# Tuning a nanobody against a gamma-glutamylcyclotransferase family protein

The target is a gamma-glutamylcyclotransferase family protein from Gammaproteobacteria. Its site consists mostly of loops, with some helix and strand. Every structure here is modelled, so each effect on binding is a prediction rather than a measurement.

Target sequence: MAGFLLSGVSIDGAGAVRVFVYGTLRKGQANHGQLRSAEFLGRHRTEPEFRMLDLGPYPGVARGGRTAITGEVYAINQTILVRLDRLEDYPQTYDRERLATPWGPAFIYLYRWPTLDSPTVASGDWPSHRARRS

Starting nanobody: QVQLQESGGGLVQPGGSLRLSCAASGSTISDYTMGWYRQVPGKERELVATIYSDGRTGFADSARGRFTISRGNAKNTVYLQMNNLKPEDTAVYYCWSPGLGQSRRITWGQGTQVTVSS

Co-folded model of the target and the binder:
């Protein structure tokens, strides 16, 4: 199936999509190896419309805050997308939404569960936050 | 293969106390988010207490000031201390985590019944 439009993103011929990663998938973080064959497009900081949550070994991001999220954008194929969906337990633990980036729309994984007085990562930068945490 | 198993539920009079335990197997719980939901028949599950990786805790308004949550890392167990119990606290209580071990998969316990009745 060469051309098929999904959620306003064309995947004609290439099947490529973009992902914005902000946590353990970033360069130097534990899961970055999942993106070894992906094309790095650049760093990006979102509009300040989110909250970043410290869930322990990994972060979550949710809408409804004033934090800009620092991350990295990659071009990925469908094989990588399937692996990322599995890592994030999509759509149960995290959902996906589209996020505007300088390279076009990219998926961002958003945490779906309620929180009660959750500690937040005010910087919006998980690797910096993780390094300060022992 | 990560499992959560609750215990400590039972029948108690209004004003009484119970301590619920949630023993984890297949993963350590240290530095993970853990929590307790409760469910009254016919209603959706409600998050009532959470303990975070840094030790901070959070509570639903209905529980704040009456419940405390803690973890015993040596026993790989999370505790919910419930004081000054009221009939409206009657529910099945479920231990919960948004992801333990190498998985981000939501983990639920089997539930333990708490009944507050005179």
């Amino acid at each position: 199936m060469a051309g098929f439009l999904l959620s306003g993103v064309s995947i004609d011929g290439a099947g490529a999509v973009r992902v914005f990663v902000y946590g353990t998938l970033r360069k130097g973080q534990a899961n970055h190896g999942q993106l070894r064959s992906a094309e790095f497009l650049g760093r990006h900081r979102t509009e300040p419309e989110f909250r970043m949550l410290d869930l322990g070994p990994y972060p979550g991001v949710a809408r409804g805050g004033r934090t800009a999220i620092t991350g990295e954008v990659y071009a990925i194929n469908q094989t990588i997308l399937v692996r990322l969906d599995r890592l994030e337990d999509y759509p149960q633990t995290y959902d996906r939404e589209r996020l505007a980036t300088p390279w076009g729309p990219a998926f961002i994984y958003l945490y779906r569960w309620p929180t009660l007085d959750s500690p937040t990562v005010a910087s919006g930068d998980w690797p910096s936050h993780r390094a300060r945490r022992s | 293969q990560v499992q959560l198993q609750e215990s400590g539920g039972g029948l108690v009079q209004p004003g009484g106390s119970l301590r619920l335990s949630c023993a984890a197997s297949g993963s350590t719980i240290s530095d993970y988010t853990m929590g307790w939901y409760r469910q009254v028949p016919g209603k959706e599950r409600e998050l009532v207490a959470t303990i975070y990786s840094d030790g901070r805790t959070g509570f639903a308004d209905s529980a704040r000031g009456r419940f405390t949550i803690s973890r015993g890392n040596a026993k790989n167990t999370v505790y919910l201390q419930m004081n000054n119990l009221k009939p409206e606290d009657t529910a099945v209580y479920y231990c919960w985590s948004p992801g333990l071990g190498q998985s981000r998969r939501i983990t639920w316990g089997q539930g333990t019944q708490v009944t507050v009745s005179s």

Numbering is sequential along each chain, and residues are the binder's unless marked as the target's. Each round mutates the best design so far, the incumbent.

## Round 1: Y32A and F59L

Say we introduce Y32A and F59L: does predicted binding change? Not appreciably, so the start stays. In CDR1, A32 gives up tyrosine's packing against target P57, while in CDR2, L59 loses a backbone hydrogen bond to target D117. Neither contact seems essential.

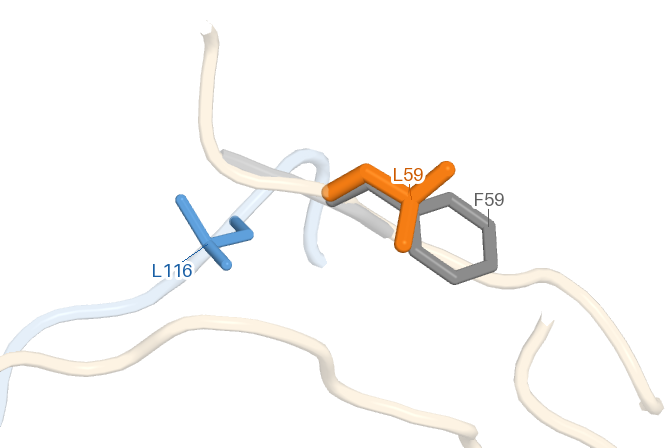
F59L near target L116, with the old side chain gray, the new one orange and the target blue. Dashes in these pictures mark polar contacts in a single prediction; a bond that most other predictions lack is treated as absent in the text.

## Round 2: T33D and F59Y

Do T33D and F59Y leave predicted binding better or worse? Far worse. T33, in CDR1, hydrogen-bonds to the backbone of target L55, but the variant yields no reliable complex. A carboxylate may suit that spot poorly, though F59Y could also be responsible.

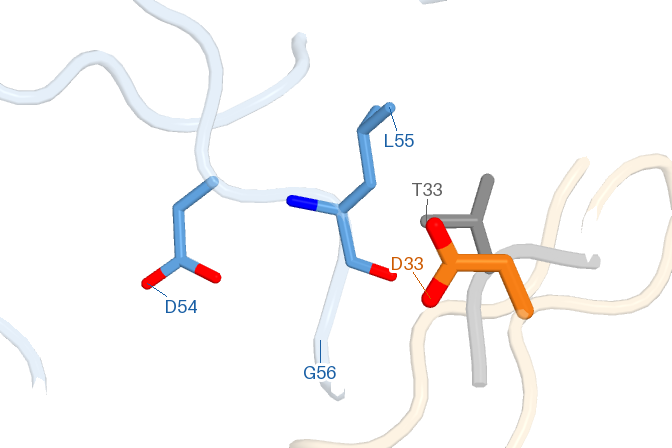
T33D beside target D54, L55 and G56.

## Round 3: P98I

Is modelled binding gained or reduced with P98I? Gained, making this the incumbent. The CDR3 proline rested against target Y111; isoleucine instead meets target L55, P57 and Y58, a hydrophobic patch that plausibly suits its branched side chain. R105 also gains a salt bridge to target D89.

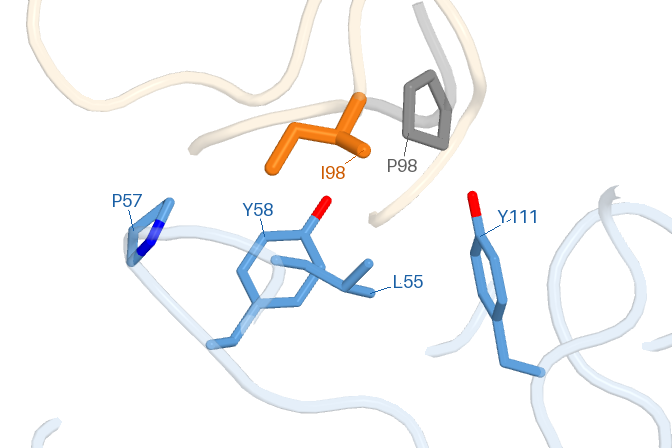
P98I among target L55, P57, Y58 and Y111.

## Round 4: G101R

Is G101R a predicted upgrade or downgrade? A downgrade. Neither residue touches the target steadily at this CDR3 position, yet T33 loses contacts with target L55. The loop may need glycine's flexibility, though the contacts leave the cause unclear.

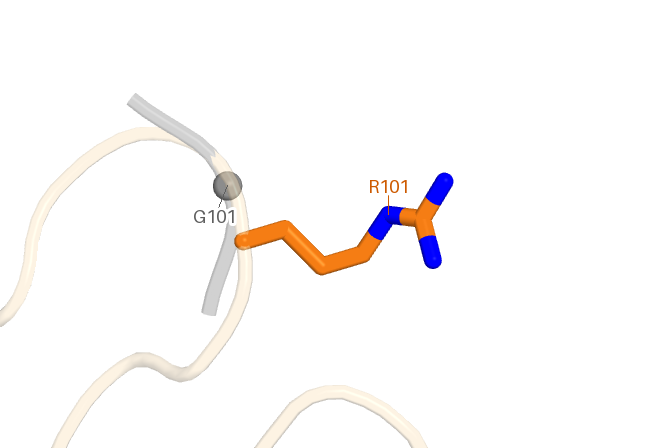
G101R, with no target residue close enough to draw.

## Round 5: D54W

Does D54W enhance computed binding? No, it is about the same, and the incumbent stays. The CDR2 aspartate only grazes target P119, while tryptophan lies against target R133. Aromatic rings can pair well with arginine, but this contact brings no evident benefit.

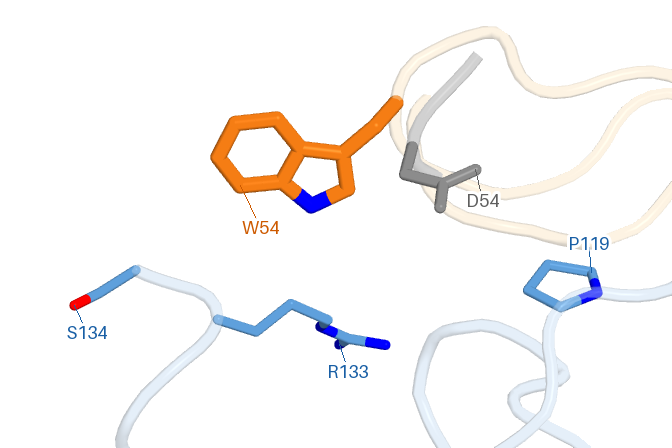
D54W near target P119, R133 and S134.

## Round 6: Q102R and I106H

In what direction, if any, do Q102R and I106H move predicted binding? Upward, and both CDR3 mutations are kept. Position 102 just brushes target L87 either way. H106 retains isoleucine's packing on target T93 and W113, and also packs against and hydrogen-bonds to target Y111. Its polar ring is the likelier contributor, though neither mutation is tested alone.

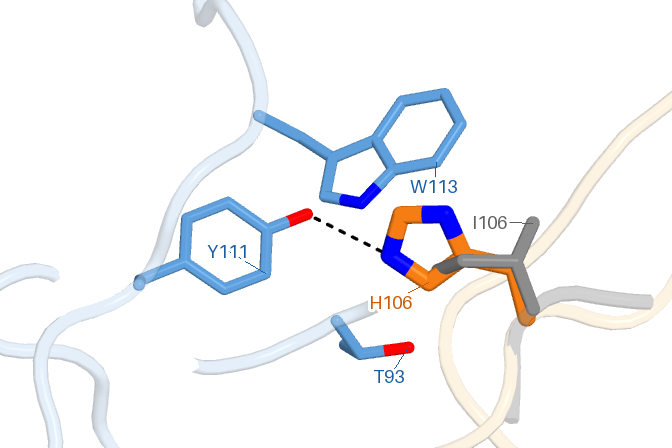
I106H against target T93, Y111 and W113.

## Round 7: R104P and H106I

Say we introduce R104P and H106I: is the prediction a gain or a loss? A large loss. In CDR3, proline preserves much of R104's packing but loses its salt bridge to target E88 and its hydrogen bonds to target T24 and L87. I106 gives up target T93 and Y111. Both losses may matter.

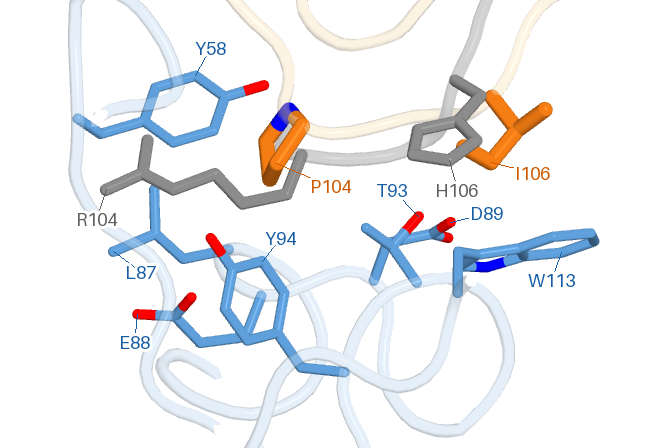
R104P and H106I with target Y58, L87, E88, T93, Y94 and W113.

## Round 8: R56K and G58A

Do R56K and G58A in CDR2 leave modelled binding better or worse? Worse. K56 trades packing on target P119 for contact with target D117, including a hydrogen bond to its backbone, and A58 settles against target L116. However, framework R64 loses its salt bridge to target D117, which may help outweigh those additions.

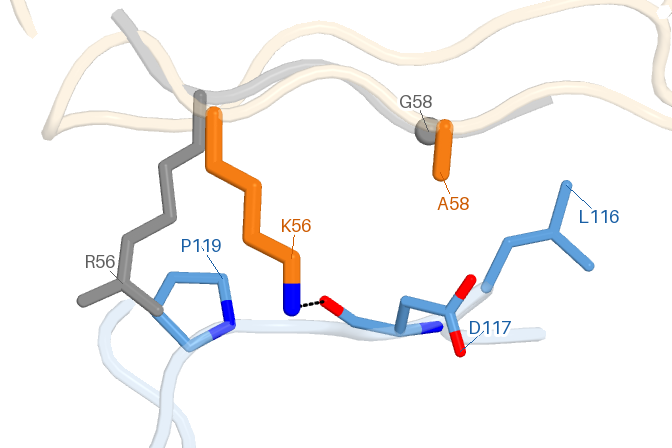
G58A and R56K near target L116, D117 and P119.

## Round 9: Y52N and H106A

Is predicted binding gained or reduced with Y52N and H106A? Sharply reduced. Y52, in CDR2, lies along target L116 to P119 and hydrogen-bonds to that loop's backbone; asparagine keeps only target P119. A106 no longer reaches target Y111 or W113. Shrinking both rings probably leaves too little surface in contact.

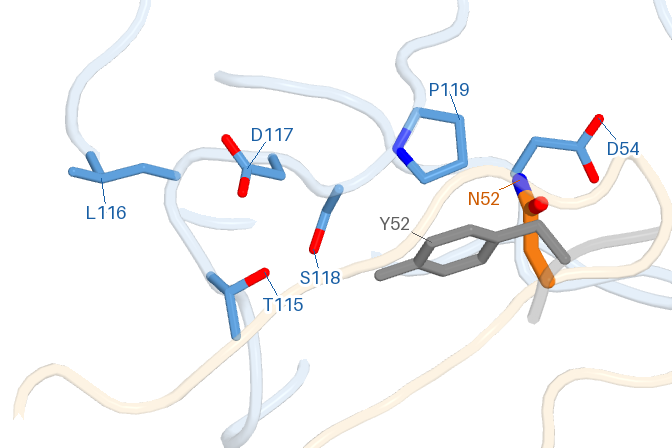
Y52N beside the target loop from T115 to P119.

## Round 10: F59W and H106Y

Are F59W and H106Y a predicted upgrade or downgrade? A severe downgrade, with no dependable model of the complex. F59 was only skimming target L116 and D117, while H106 fitted against target T93, Y111 and W113. Either larger ring might crowd the interface.

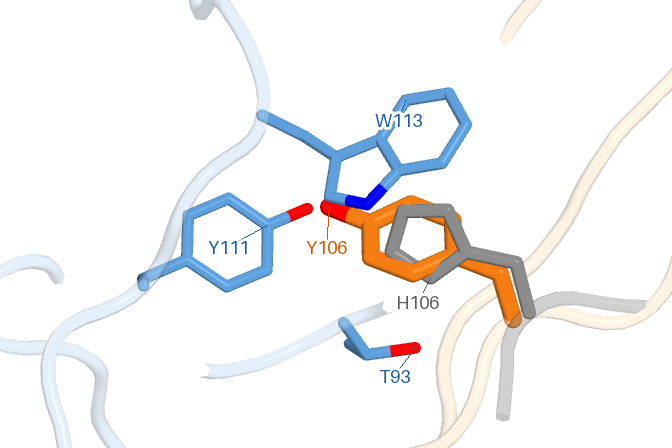
H106Y laid onto the incumbent's pose, with target T93, Y111 and W113.

## Round 11: I98W

Does I98W enhance computed binding? No, it greatly reduces it. Tryptophan touches target L55 and Y111 but abandons target P57 and Y58, and CDR1 loses contacts too. The patch that accommodates isoleucine seems a poor fit for so broad a ring.

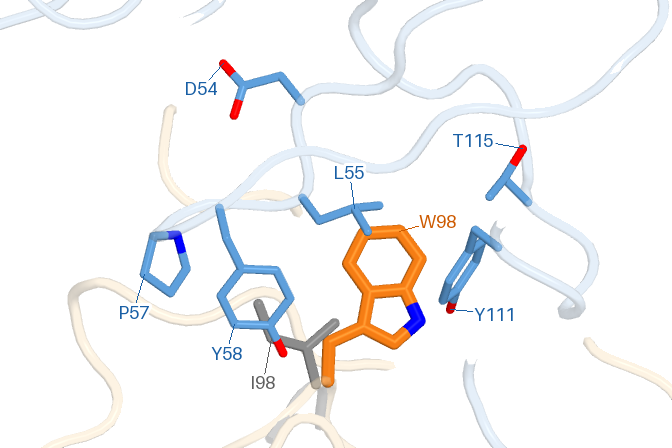
I98W among target L55, P57, Y58 and Y111.

## Round 12: D31P and Y32L

In what direction do D31P and Y32L move predicted binding? It stays put, as does the incumbent. These CDR1 positions lose steady target contact, including D31's salt bridge to target R133 and Y32's packing on target P57. L100 in CDR3 now meets that proline, perhaps compensating.

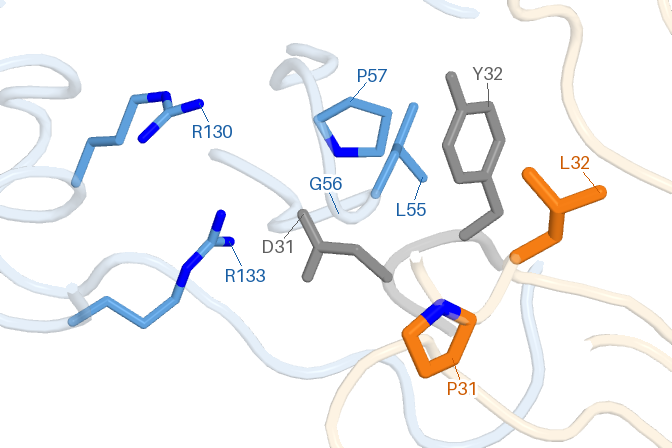
D31P and Y32L near target G56, P57 and R133.

## Round 13: Y52K and F59W

Say we introduce Y52K and F59W: is the prediction a gain or a loss? A heavy loss. Lysine touches target T120, forfeiting tyrosine's hydrogen bond and packing along target L116 to P119, while W59 hardly reaches target L116. A flexible chain may replace that ring poorly, but F59W also appeared in round 10's decline.

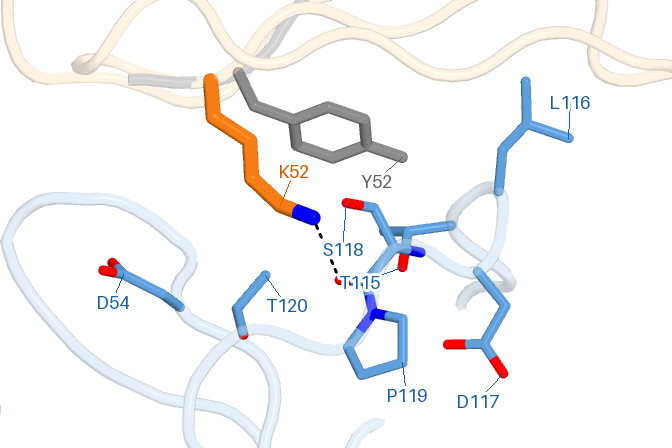
Y52K beside the target loop from T115 to T120.

## Round 14: Y32N

Does Y32N leave modelled binding better or worse? Neither, so the incumbent stays. Asparagine only grazes target L55 and P57, where tyrosine packed against the proline. As in rounds 1 and 12, this ring appears dispensable.

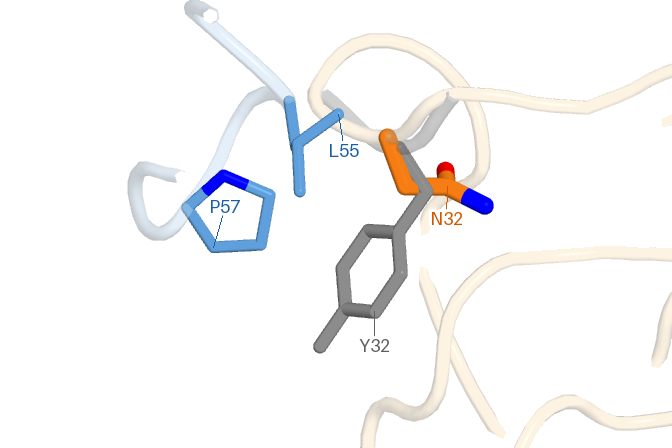
Y32N near target L55 and P57.

## Round 15: R105Y and H106G

Is predicted binding gained or reduced with R105Y and H106G? Greatly reduced, and no trustworthy pose emerges. Tyrosine cannot reproduce R105's salt bridge to target D89, and glycine has no side chain to offer target Y111 and W113. The blame cannot be divided between these CDR3 neighbors.

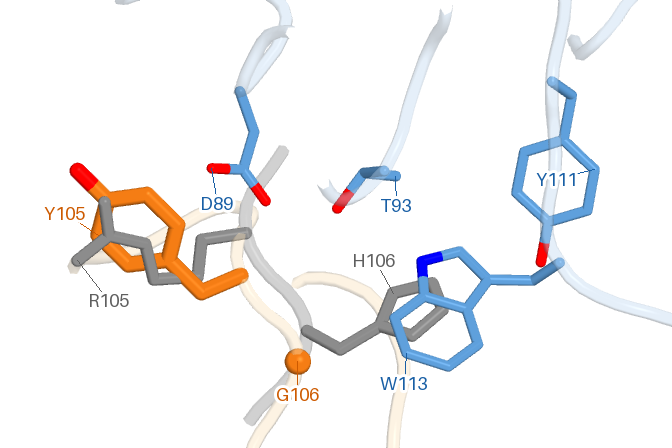
R105Y and H106G with target D89, T93, Y111 and W113.

## Round 16: D31K and R104E

Are D31K and R104E a predicted upgrade or downgrade? A steep downgrade. Both positions lose steady target contact, and each reversed charge could repel its former partner, target R133 and E88 respectively. Since round 12 tolerates losing D31, R104E is the stronger suspect.

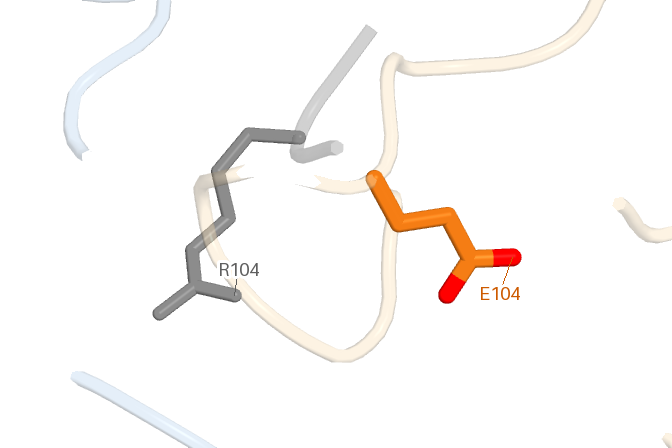
R104E with the old binder laid onto the new pose and no target residue close enough to draw.

## Round 17: D31S and D54Y

Do D31S and D54Y enhance computed binding? Yes, and both are kept. S31 gives up the salt bridge to target R133, while Y54 packs against target D54, G56 and R133 and hydrogen-bonds to the backbone of target D54. Tryptophan made no such bond in round 5, which may explain the difference, although D31S could contribute.

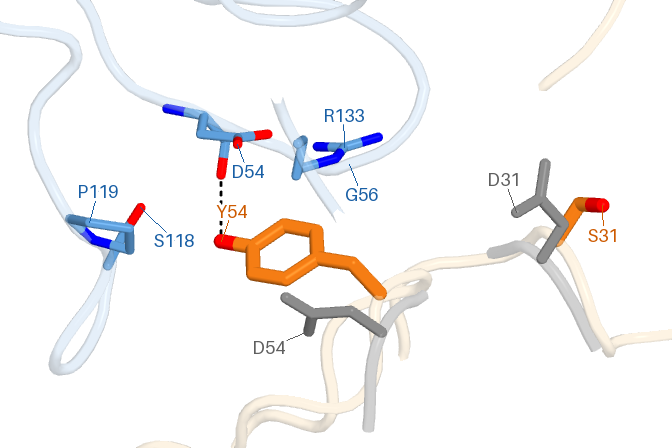
D54Y and D31S near target D54, G56 and R133, with the old binder laid onto the new pose.

## The resulting design

The best design carries D31S, D54Y, P98I, Q102R and I106H. It is predicted to bind far better than the start, with a confidently modelled interface.

Final sequence: QVQLQESGGGLVQPGGSLRLSCAASGSTISSYTMGWYRQVPGKERELVATIYSYGRTGFADSARGRFTISRGNAKNTVYLQMNNLKPEDTAVYYCWSIGLGRSRRHTWGQGTQVTVSS

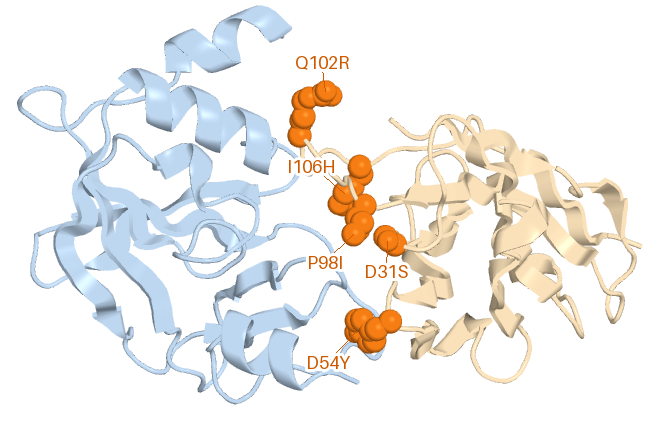
The final complex, with the target pale blue, the binder pale orange and side chains that differ from the start as orange spheres.

## What this target wants

In CDR3, the predictions favor a branched hydrophobic residue at 98 against target P57 and Y58, and glycine at 101. They also favor arginines at 104 and 105 facing target E88 and D89, and histidine at 106 beside target Y111 and W113, though that evidence comes from paired mutations.

Elsewhere, the favored design has T33, Y52 and Y54 hydrogen-bonding to the target's backbone. Framework Y37, L47 and W108 cover target W113 to L116, while R64 pairs with target D117. Positions 31 and 32 appear permissive.

The predictions argue against tryptophan at 98 and arginine at 101. Less conclusively, they discourage replacing Y52, R104, R105 or H106, combining R56K with G58A, putting aspartate at 33, or enlarging the ring at 59.